Nanobody recognition of a phage head-tail joining domain protein

The target is a phage head-tail joining protein domain-containing protein from Planctomycetota, and the sequence used here may be a single domain of it.

Target sequence: MADLLEQAASWLGRMRNAHLARAVTYQRGGQSVDLSATLGSTDYQVADESGLTVQAVATDFLIAADRLVLDGIRTLPRPGDRIRLADGERVKVYEVLDLAGGGHFRPSDPYGQTLRIHTKQVDEES

Starting nanobody sequence: EVQLVESGGGLVQAGGSLRLSCVASGITSSLYYMAWYRQPPGNERDWVATIMGDLTDYADSVKGRFTVSRDNAKNTLYLQMNSLEPEDTATYYCWDYDRGIWGQGTLVTVSS

Predicted complex (target, then binder):
Amino acid sequence: MADLLEQAASWLGRMRNAHLARAVTYQRGGQSVDLSATLGSTDYQVADESGLTVQAVATDFLIAADRLVLDGIRTLPRPGDRIRLADGERVKVYEVLDLAGGGHFRPSDPYGQTLRIHTKQVDEES
Amino acid sequence: EVQLVESGGGLVQAGGSLRLSCVASGITSSLYYMAWYRQPPGNERDWVATIMGDLTDYADSVKGRFTVSRDNAKNTLYLQMNSLEPEDTATYYCWDYDRGIWGQGTLVTVSS
Repeated sequence: MADLLEQAASWLGRMRNAHLARAVTYQRGGQSVDLSATLGSTDYQVADESGLTVQAVATDFLIAADRLVLDGIRTLPRPGDRIRLADGERVKVYEVLDLAGGGHFRPSDPYGQTLRIHTKQVDEES
Repeated sequence: EVQLVESGGGLVQAGGSLRLSCVASGITSSLYYMAWYRQPPGNERDWVATIMGDLTDYADSVKGRFTVSRDNAKNTLYLQMNSLEPEDTATYYCWDYDRGIWGQGTLVTVSS
């Protein structure tokens, strides 16, 4: 069986792969920009239709704030914007959404150089 | 501890104007990354406007009618609301992106 150091190294490698930068396309209406993004997640709570509190998970995209430029204009994330991520031969489509009153993005650093954008997968295309 | 307190809400007739204020207490830094949200009665909280440094952005439903601004000397964020419509009726909240905190809200009622 693999020793503990080898198992720990494999586990750390899998953890780092979750944070590797990926090419994405950020879209708003008819405008788009290609960005480098790191994926993350945010847990949040939401009431279901019966009023019970349930746990949900947002897919987060971490991007450089100064690269979010649409039609030549520096902008900020809006609810309803979309992010397309290639996943093998398929493309996952995510939509920017508000986390039940927790906002739809936040600065990831004190200087606002990186934005953490909260999303949920809404489609998958071939 | 930082707290955000909204004020300036009230009852106004359609076509009227209000200016909302959000005062931050306990702040030792600027209100650099801030937003306004609103929660219509019986509905979820909706994004209204964001100010981040010199950049501002607005929801399509309020663009051209609402203006967000800040006065760092007074630790105050403002929302100027013009040409108010009954659909603007909501409790308005300010949001601090850096600290992840909300204010208590101020109610705006727009009568037709």

The site consists mostly of loops, with a few strand residues. It includes target Arg74 to Pro79, much of the stretch from Gly101 to Gly112, and Leu115. Both chains are numbered sequentially, so nanobody positions follow no antibody convention. All structures and effects described here are predictions, and none rests on a measurement. Each mutant is compared with the baseline, the best design up to that point.

1. Threonine takes the place of binder Tyr97, a CDR3 residue that rests against target Phe105. The mutant performs about equally in silico, and tyrosine stays. Threonine touches target Arg106 instead, while binder Tyr33 loses its packing against target Tyr111, so the gains and losses may cancel.

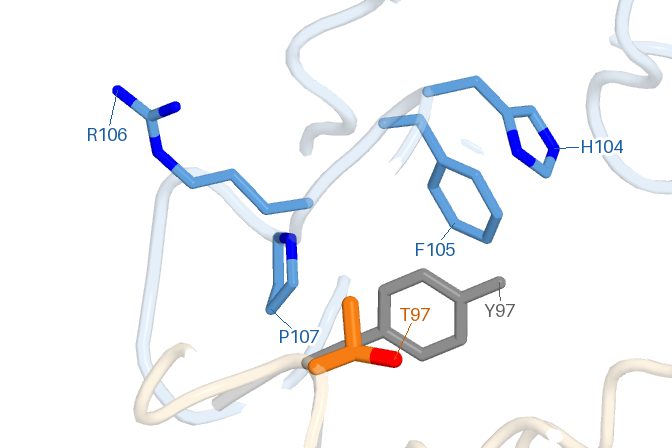
Threonine in place of Tyr97 near target His104 to Pro107, with the old side chain gray, the new one orange and target residues blue. Each close-up shows one of several predicted models, with close polar atoms joined by dashes; the discussion ignores those that don't recur across predictions.

2. Alanine replaces binder Asp57 in CDR2, and leucine replaces Tyr97. The aspartate forms a salt bridge with target Arg78, and the tyrosine contacts target Phe105. Predicted affinity is far lower, and no reliable binding geometry emerges. Loss of the salt bridge is a plausible cause, although this pair does not separate the two substitutions.

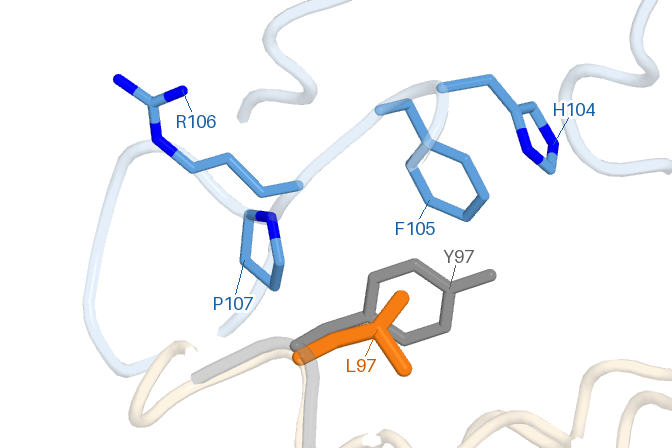
Leucine in place of Tyr97, superimposed on the baseline pose beside target His104 to Pro107.

3. Lysine in place of binder Asp57 changes only that partner of target Arg78. The mutant underperforms severely in silico and cannot be placed on the target with certainty. The likely reason is that attraction becomes repulsion, at an arginine that already has binder Lys63 nearby.

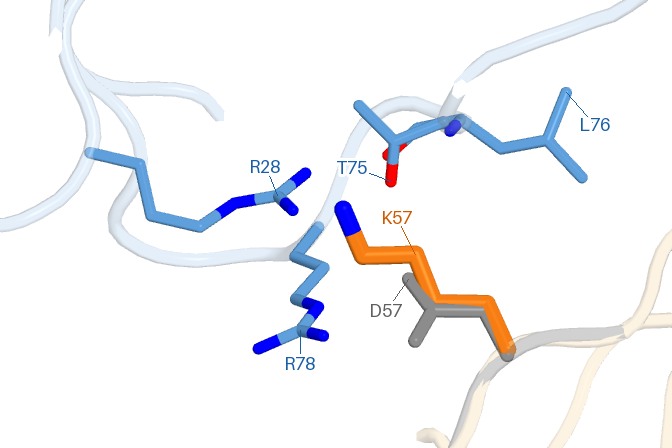
Lysine in place of Asp57, overlaid on the baseline pose near target Arg28, Thr75, Leu76 and Arg78.

4. This mutant has aspartate in place of binder Leu55 and alanine in place of Asp57. The CDR2 leucine lies against target Arg74 and Leu76, while Asp57 pairs with target Arg78. The combination is expected to hurt, and its binding geometry is uncertain. Both nonpolar packing and a salt bridge are probably lost, but the contacts do not explain why the penalty is milder than in mutant 2.

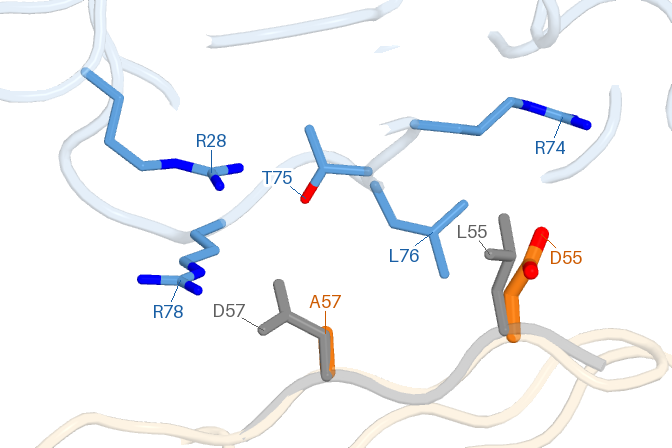
Aspartate in place of Leu55 and alanine in place of Asp57, set on the baseline pose near target Arg74, Leu76 and Arg78.

5. Phenylalanine replaces both Ser29 and Tyr33 in the binder's CDR1. Ser29 has no lasting contact, whereas Tyr33 lies on target Pro107, Tyr111 and Gly112 and hydrogen-bonds to the backbone of the last two. Predicted affinity is higher, and both substitutions enter the baseline. Phe33 keeps the packing without the hydrogen bonds, and Phe29 finds no consistent partner. The ring at position 33 may therefore matter more than its hydroxyl, though neither substitution can be credited alone.

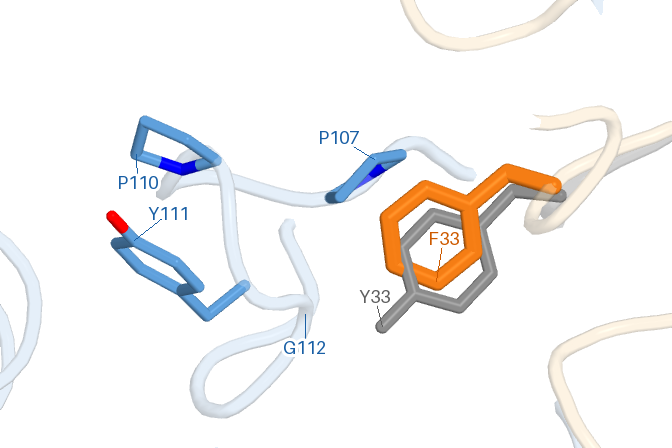
Phenylalanine in place of Tyr33, with target Pro107, Pro110, Tyr111 and Gly112.

6. Asparagine stands in for binder Leu55, which contacts target Arg74 and Leu76. The substitution is expected to hurt greatly, and the model settles on no dependable complex. Asparagine is close to leucine in size, so its polar amide is probably a poor match for the target's leucine and the hydrocarbon part of its arginine.

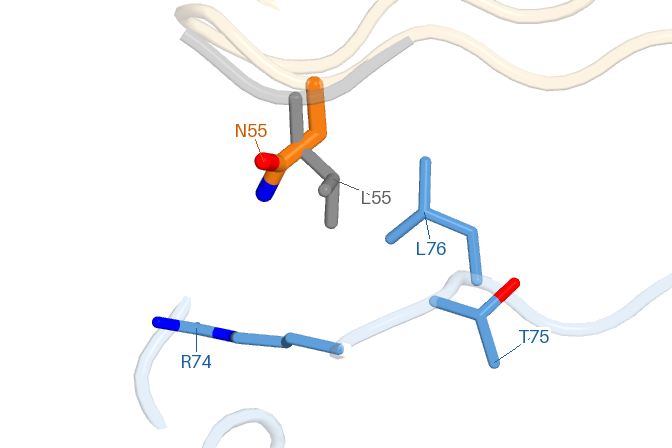
Asparagine in place of Leu55, beside target Arg74, Thr75 and Leu76.

7. Tyrosine returns in place of binder Phe33, over target Pro107, Tyr111 and Gly112, and glycine replaces binder Leu55, next to target Arg74 and Leu76. Predicted affinity is much lower, with no trustworthy orientation. Glycine removes the side chain and loosens the backbone, which could account for the loss, but the share of each substitution is unknown.

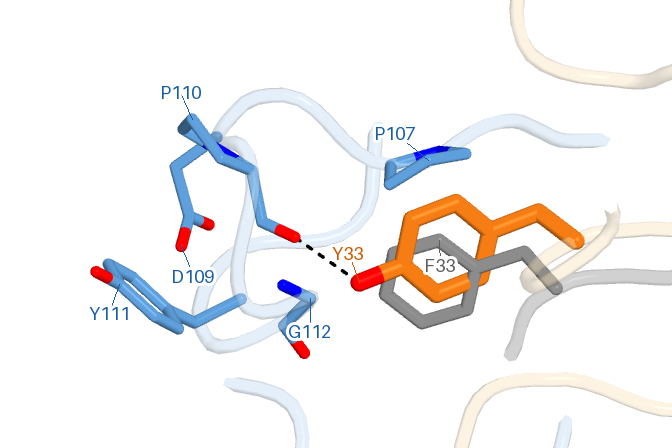
Tyrosine in place of Phe33, near target Pro107 and Asp109 to Gly112.

8. Phenylalanine takes the place of binder Leu55 against target Arg74 and Leu76. This mutant underperforms in silico. The ring keeps both partners and adds target Thr75, but binder Met52 loses contact with target Leu115, and binder Asp57 its packing against target Arg78. Nonpolar character alone seems insufficient here, since the extra bulk may displace neighboring CDR2 residues.

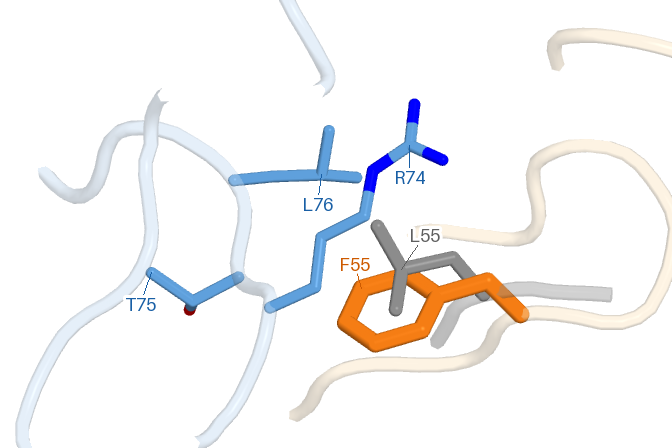
Phenylalanine in place of Leu55, with target Arg74, Thr75 and Leu76.

9. Tyrosine replaces binder Asp57, the salt-bridge partner of target Arg78, and arginine replaces binder Asp98, a CDR3 residue that only grazes target Pro107. Together they are expected to hurt severely, and the complex is poorly defined. The missing ion pair or the added positive charge could be responsible at this arginine-bearing site.

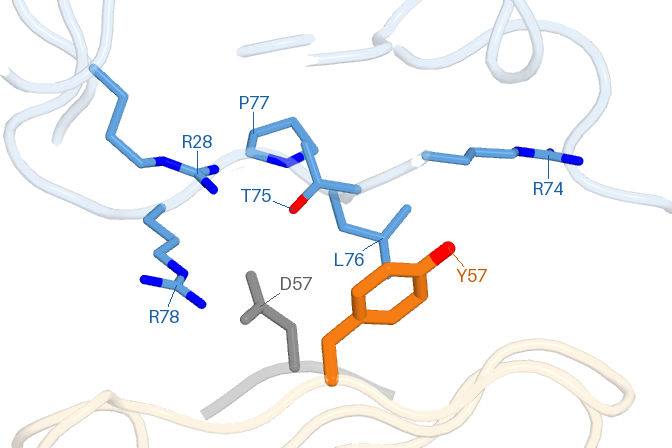
Tyrosine in place of Asp57, near target Arg28 and Arg74 to Arg78.

10. Serine replaces binder Leu55, again at target Arg74 and Leu76. The mutant underperforms by a wide margin in silico and lacks a reliable binding mode. A small polar side chain presumably cannot cover this patch as leucine does.

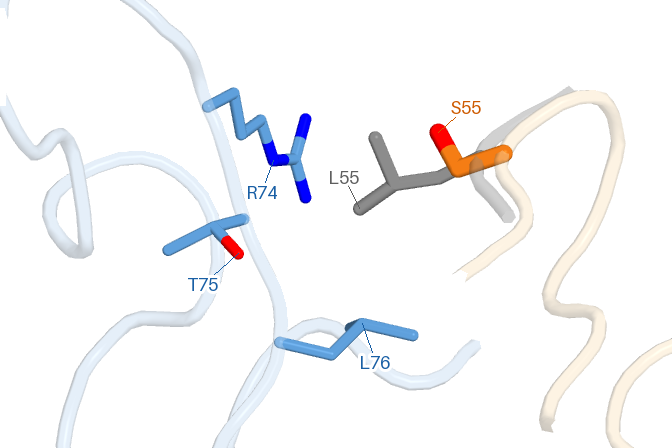
Serine in place of Leu55, alongside target Arg74, Thr75 and Leu76.

11. Phenylalanine takes the place of binder Met52, a CDR2 residue touching target Leu76 and Leu115. The mutant outperforms in silico and becomes the baseline. Phe52 retains both leucine contacts and also reaches target Phe105, Pro107 and Gly112. A broad, rigid ring appears to fill this nonpolar region more fully than flexible methionine.

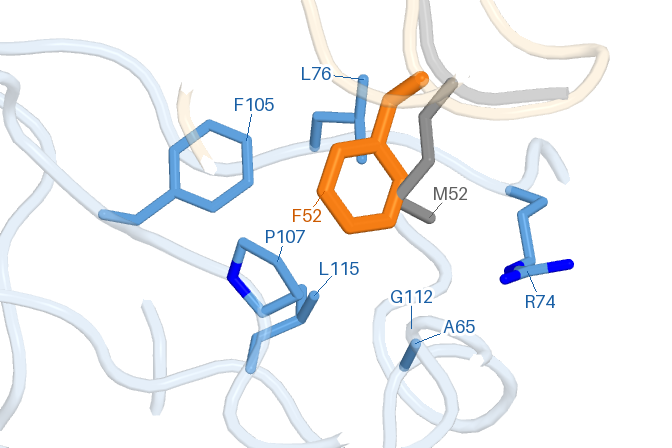
Phenylalanine in place of Met52, among target Leu76, Phe105, Pro107, Gly112 and Leu115.

12. Aspartate replaces binder Phe52 amid target Leu76, Phe105, Pro107, Gly112 and Leu115. Predicted affinity is far lower, and the nanobody's placement becomes uncertain. Besides the lost packing, burying a carboxylate in nonpolar surroundings probably carries a heavy desolvation cost.

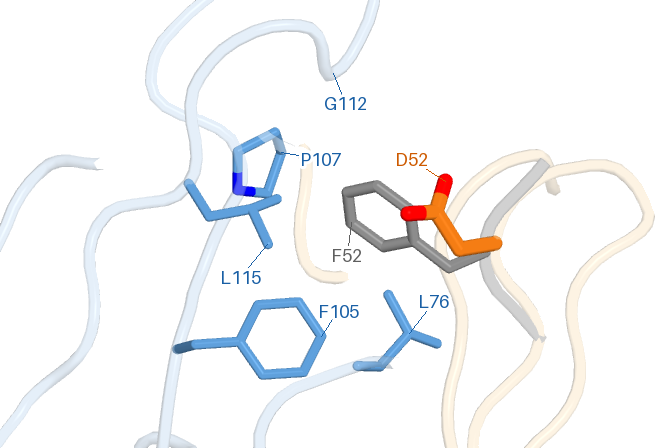
Aspartate in place of Phe52, overlaid on the baseline pose with target Leu76, Phe105, Pro107, Gly112 and Leu115.

13. Asparagine replaces both binder Phe52, in that same nonpolar region, and Tyr97, on target Phe105. The pair is expected to hurt greatly and yields no convincing complex. Exchanging two rings for small amides likely strips away the packing around Phe105, though their separate effects are unresolved.

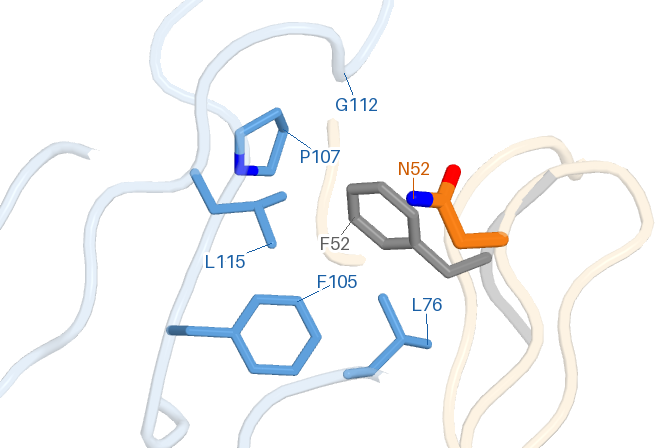
Asparagine in place of Phe52, with target Leu76, Phe105, Pro107, Gly112 and Leu115.

14. Leucine in place of binder Tyr97, the neighbor of target Phe105, now comes as a single substitution. It is expected to help and joins the baseline. Leu97 touches both target Phe105 and Arg106. Binder Tyr37 regains the hydrogen bond to target His104 seen in the starting design, and binder Asp98 settles against target Pro107. Leucine may let CDR3 sit closer while keeping the Phe105 contact that threonine gives up. This also points to Ala57 as the liability in mutant 2, although the backgrounds differ.

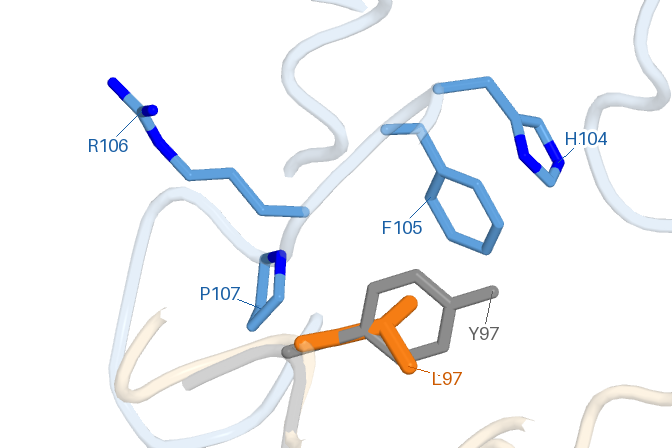
Leucine in place of Tyr97, beside target His104, Phe105, Arg106 and Pro107.

15. Leucine replaces binder Thr50, a CDR2 residue that now meets target Leu76 and Phe105. Predicted affinity is much lower. Leu50 touches the same partners, so the contacts leave the result unexplained; crowding by the larger side chain is one possibility.

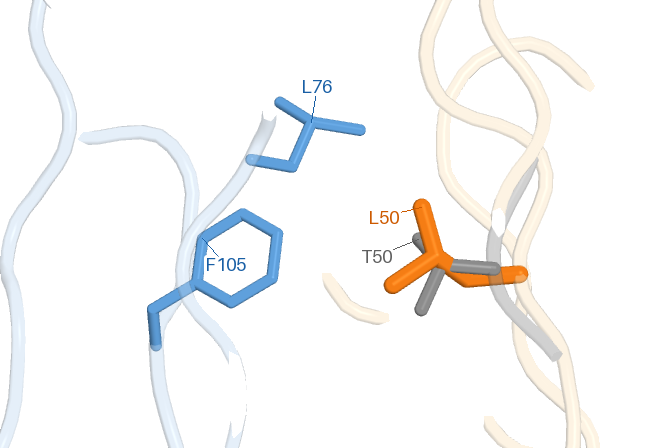
Leucine in place of Thr50, with target Leu76 and Phe105.

16. Leucine takes the place of binder Trp95, which lies in CDR3 over target Gly102 and Gly103. Predicted affinity is essentially unchanged, and tryptophan stays. Leucine only brushes the glycines, suggesting that close packing from this position contributes little.

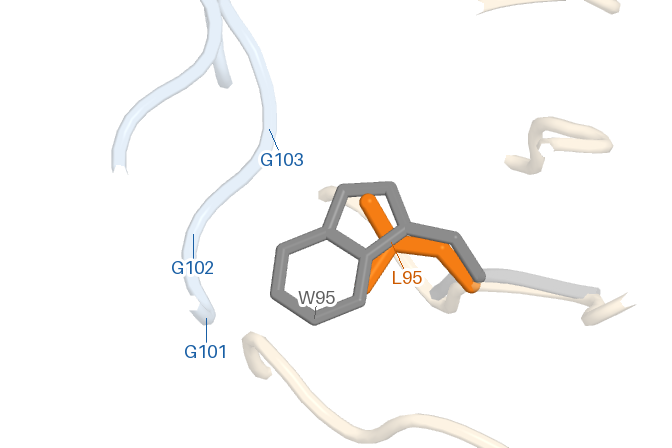
Leucine in place of Trp95, near target Gly101, Gly102 and Gly103.

17. Tryptophan replaces binder Phe33, which in this baseline covers target Pro107, Pro110, Tyr111 and Gly112. The mutant roughly ties in silico, so phenylalanine remains. The indole meets the same residues, and this surface apparently accepts a larger ring without rewarding it.

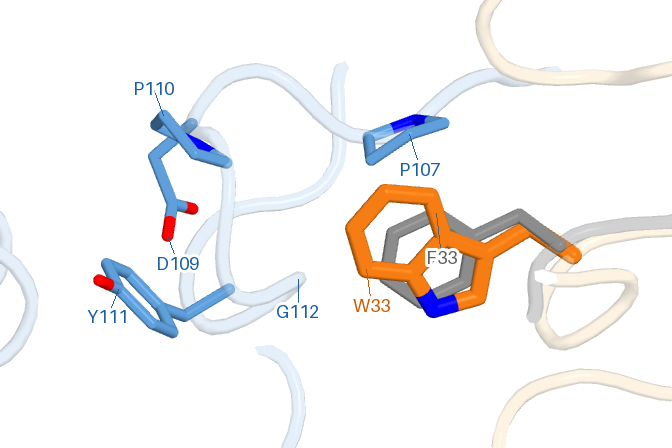
Tryptophan in place of Phe33, with target Pro107 and Asp109 to Gly112.

The best design is mutant 14, which carries phenylalanine in place of Ser29, Tyr33 and Met52, and leucine in place of Tyr97. It far outperforms the starting nanobody in silico, and its interface is modelled with confidence.

Final sequence: EVQLVESGGGLVQAGGSLRLSCVASGITFSLYFMAWYRQPPGNERDWVATIFGDLTDYADSVKGRFTVSRDNAKNTLYLQMNSLEPEDTATYYCWDLDRGIWGQGTLVTVSS

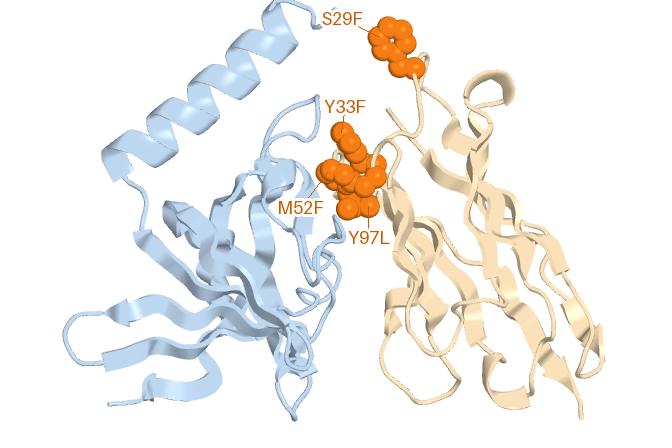
The final complex, with the target pale blue, the binder pale orange and side chains that differ from the start as orange spheres.

The predictions favor a binder that brings well-fitted nonpolar side chains to target Leu76, Phe105, Pro107 and Leu115, and negative charge to target Arg78. The binder's CDR2 carries much of this interface, with phenylalanine at 52, leucine at 55, compact threonine at 50 and aspartate at 57. Leucine suits position 97, and an aromatic ring at 33 covers the target's Pro110 to Gly112 loop, while position 95 tolerates a smaller side chain. Binder framework residues Tyr37, Trp47, Asp60 and Trp102 also make contacts, but their importance is untested, as is the separate contribution of Phe29. The changes to avoid, by the same predictions, are polar or charged residues at 52 and 55, extra bulk at 50 or 55, and removal or reversal of the negative charge at 57.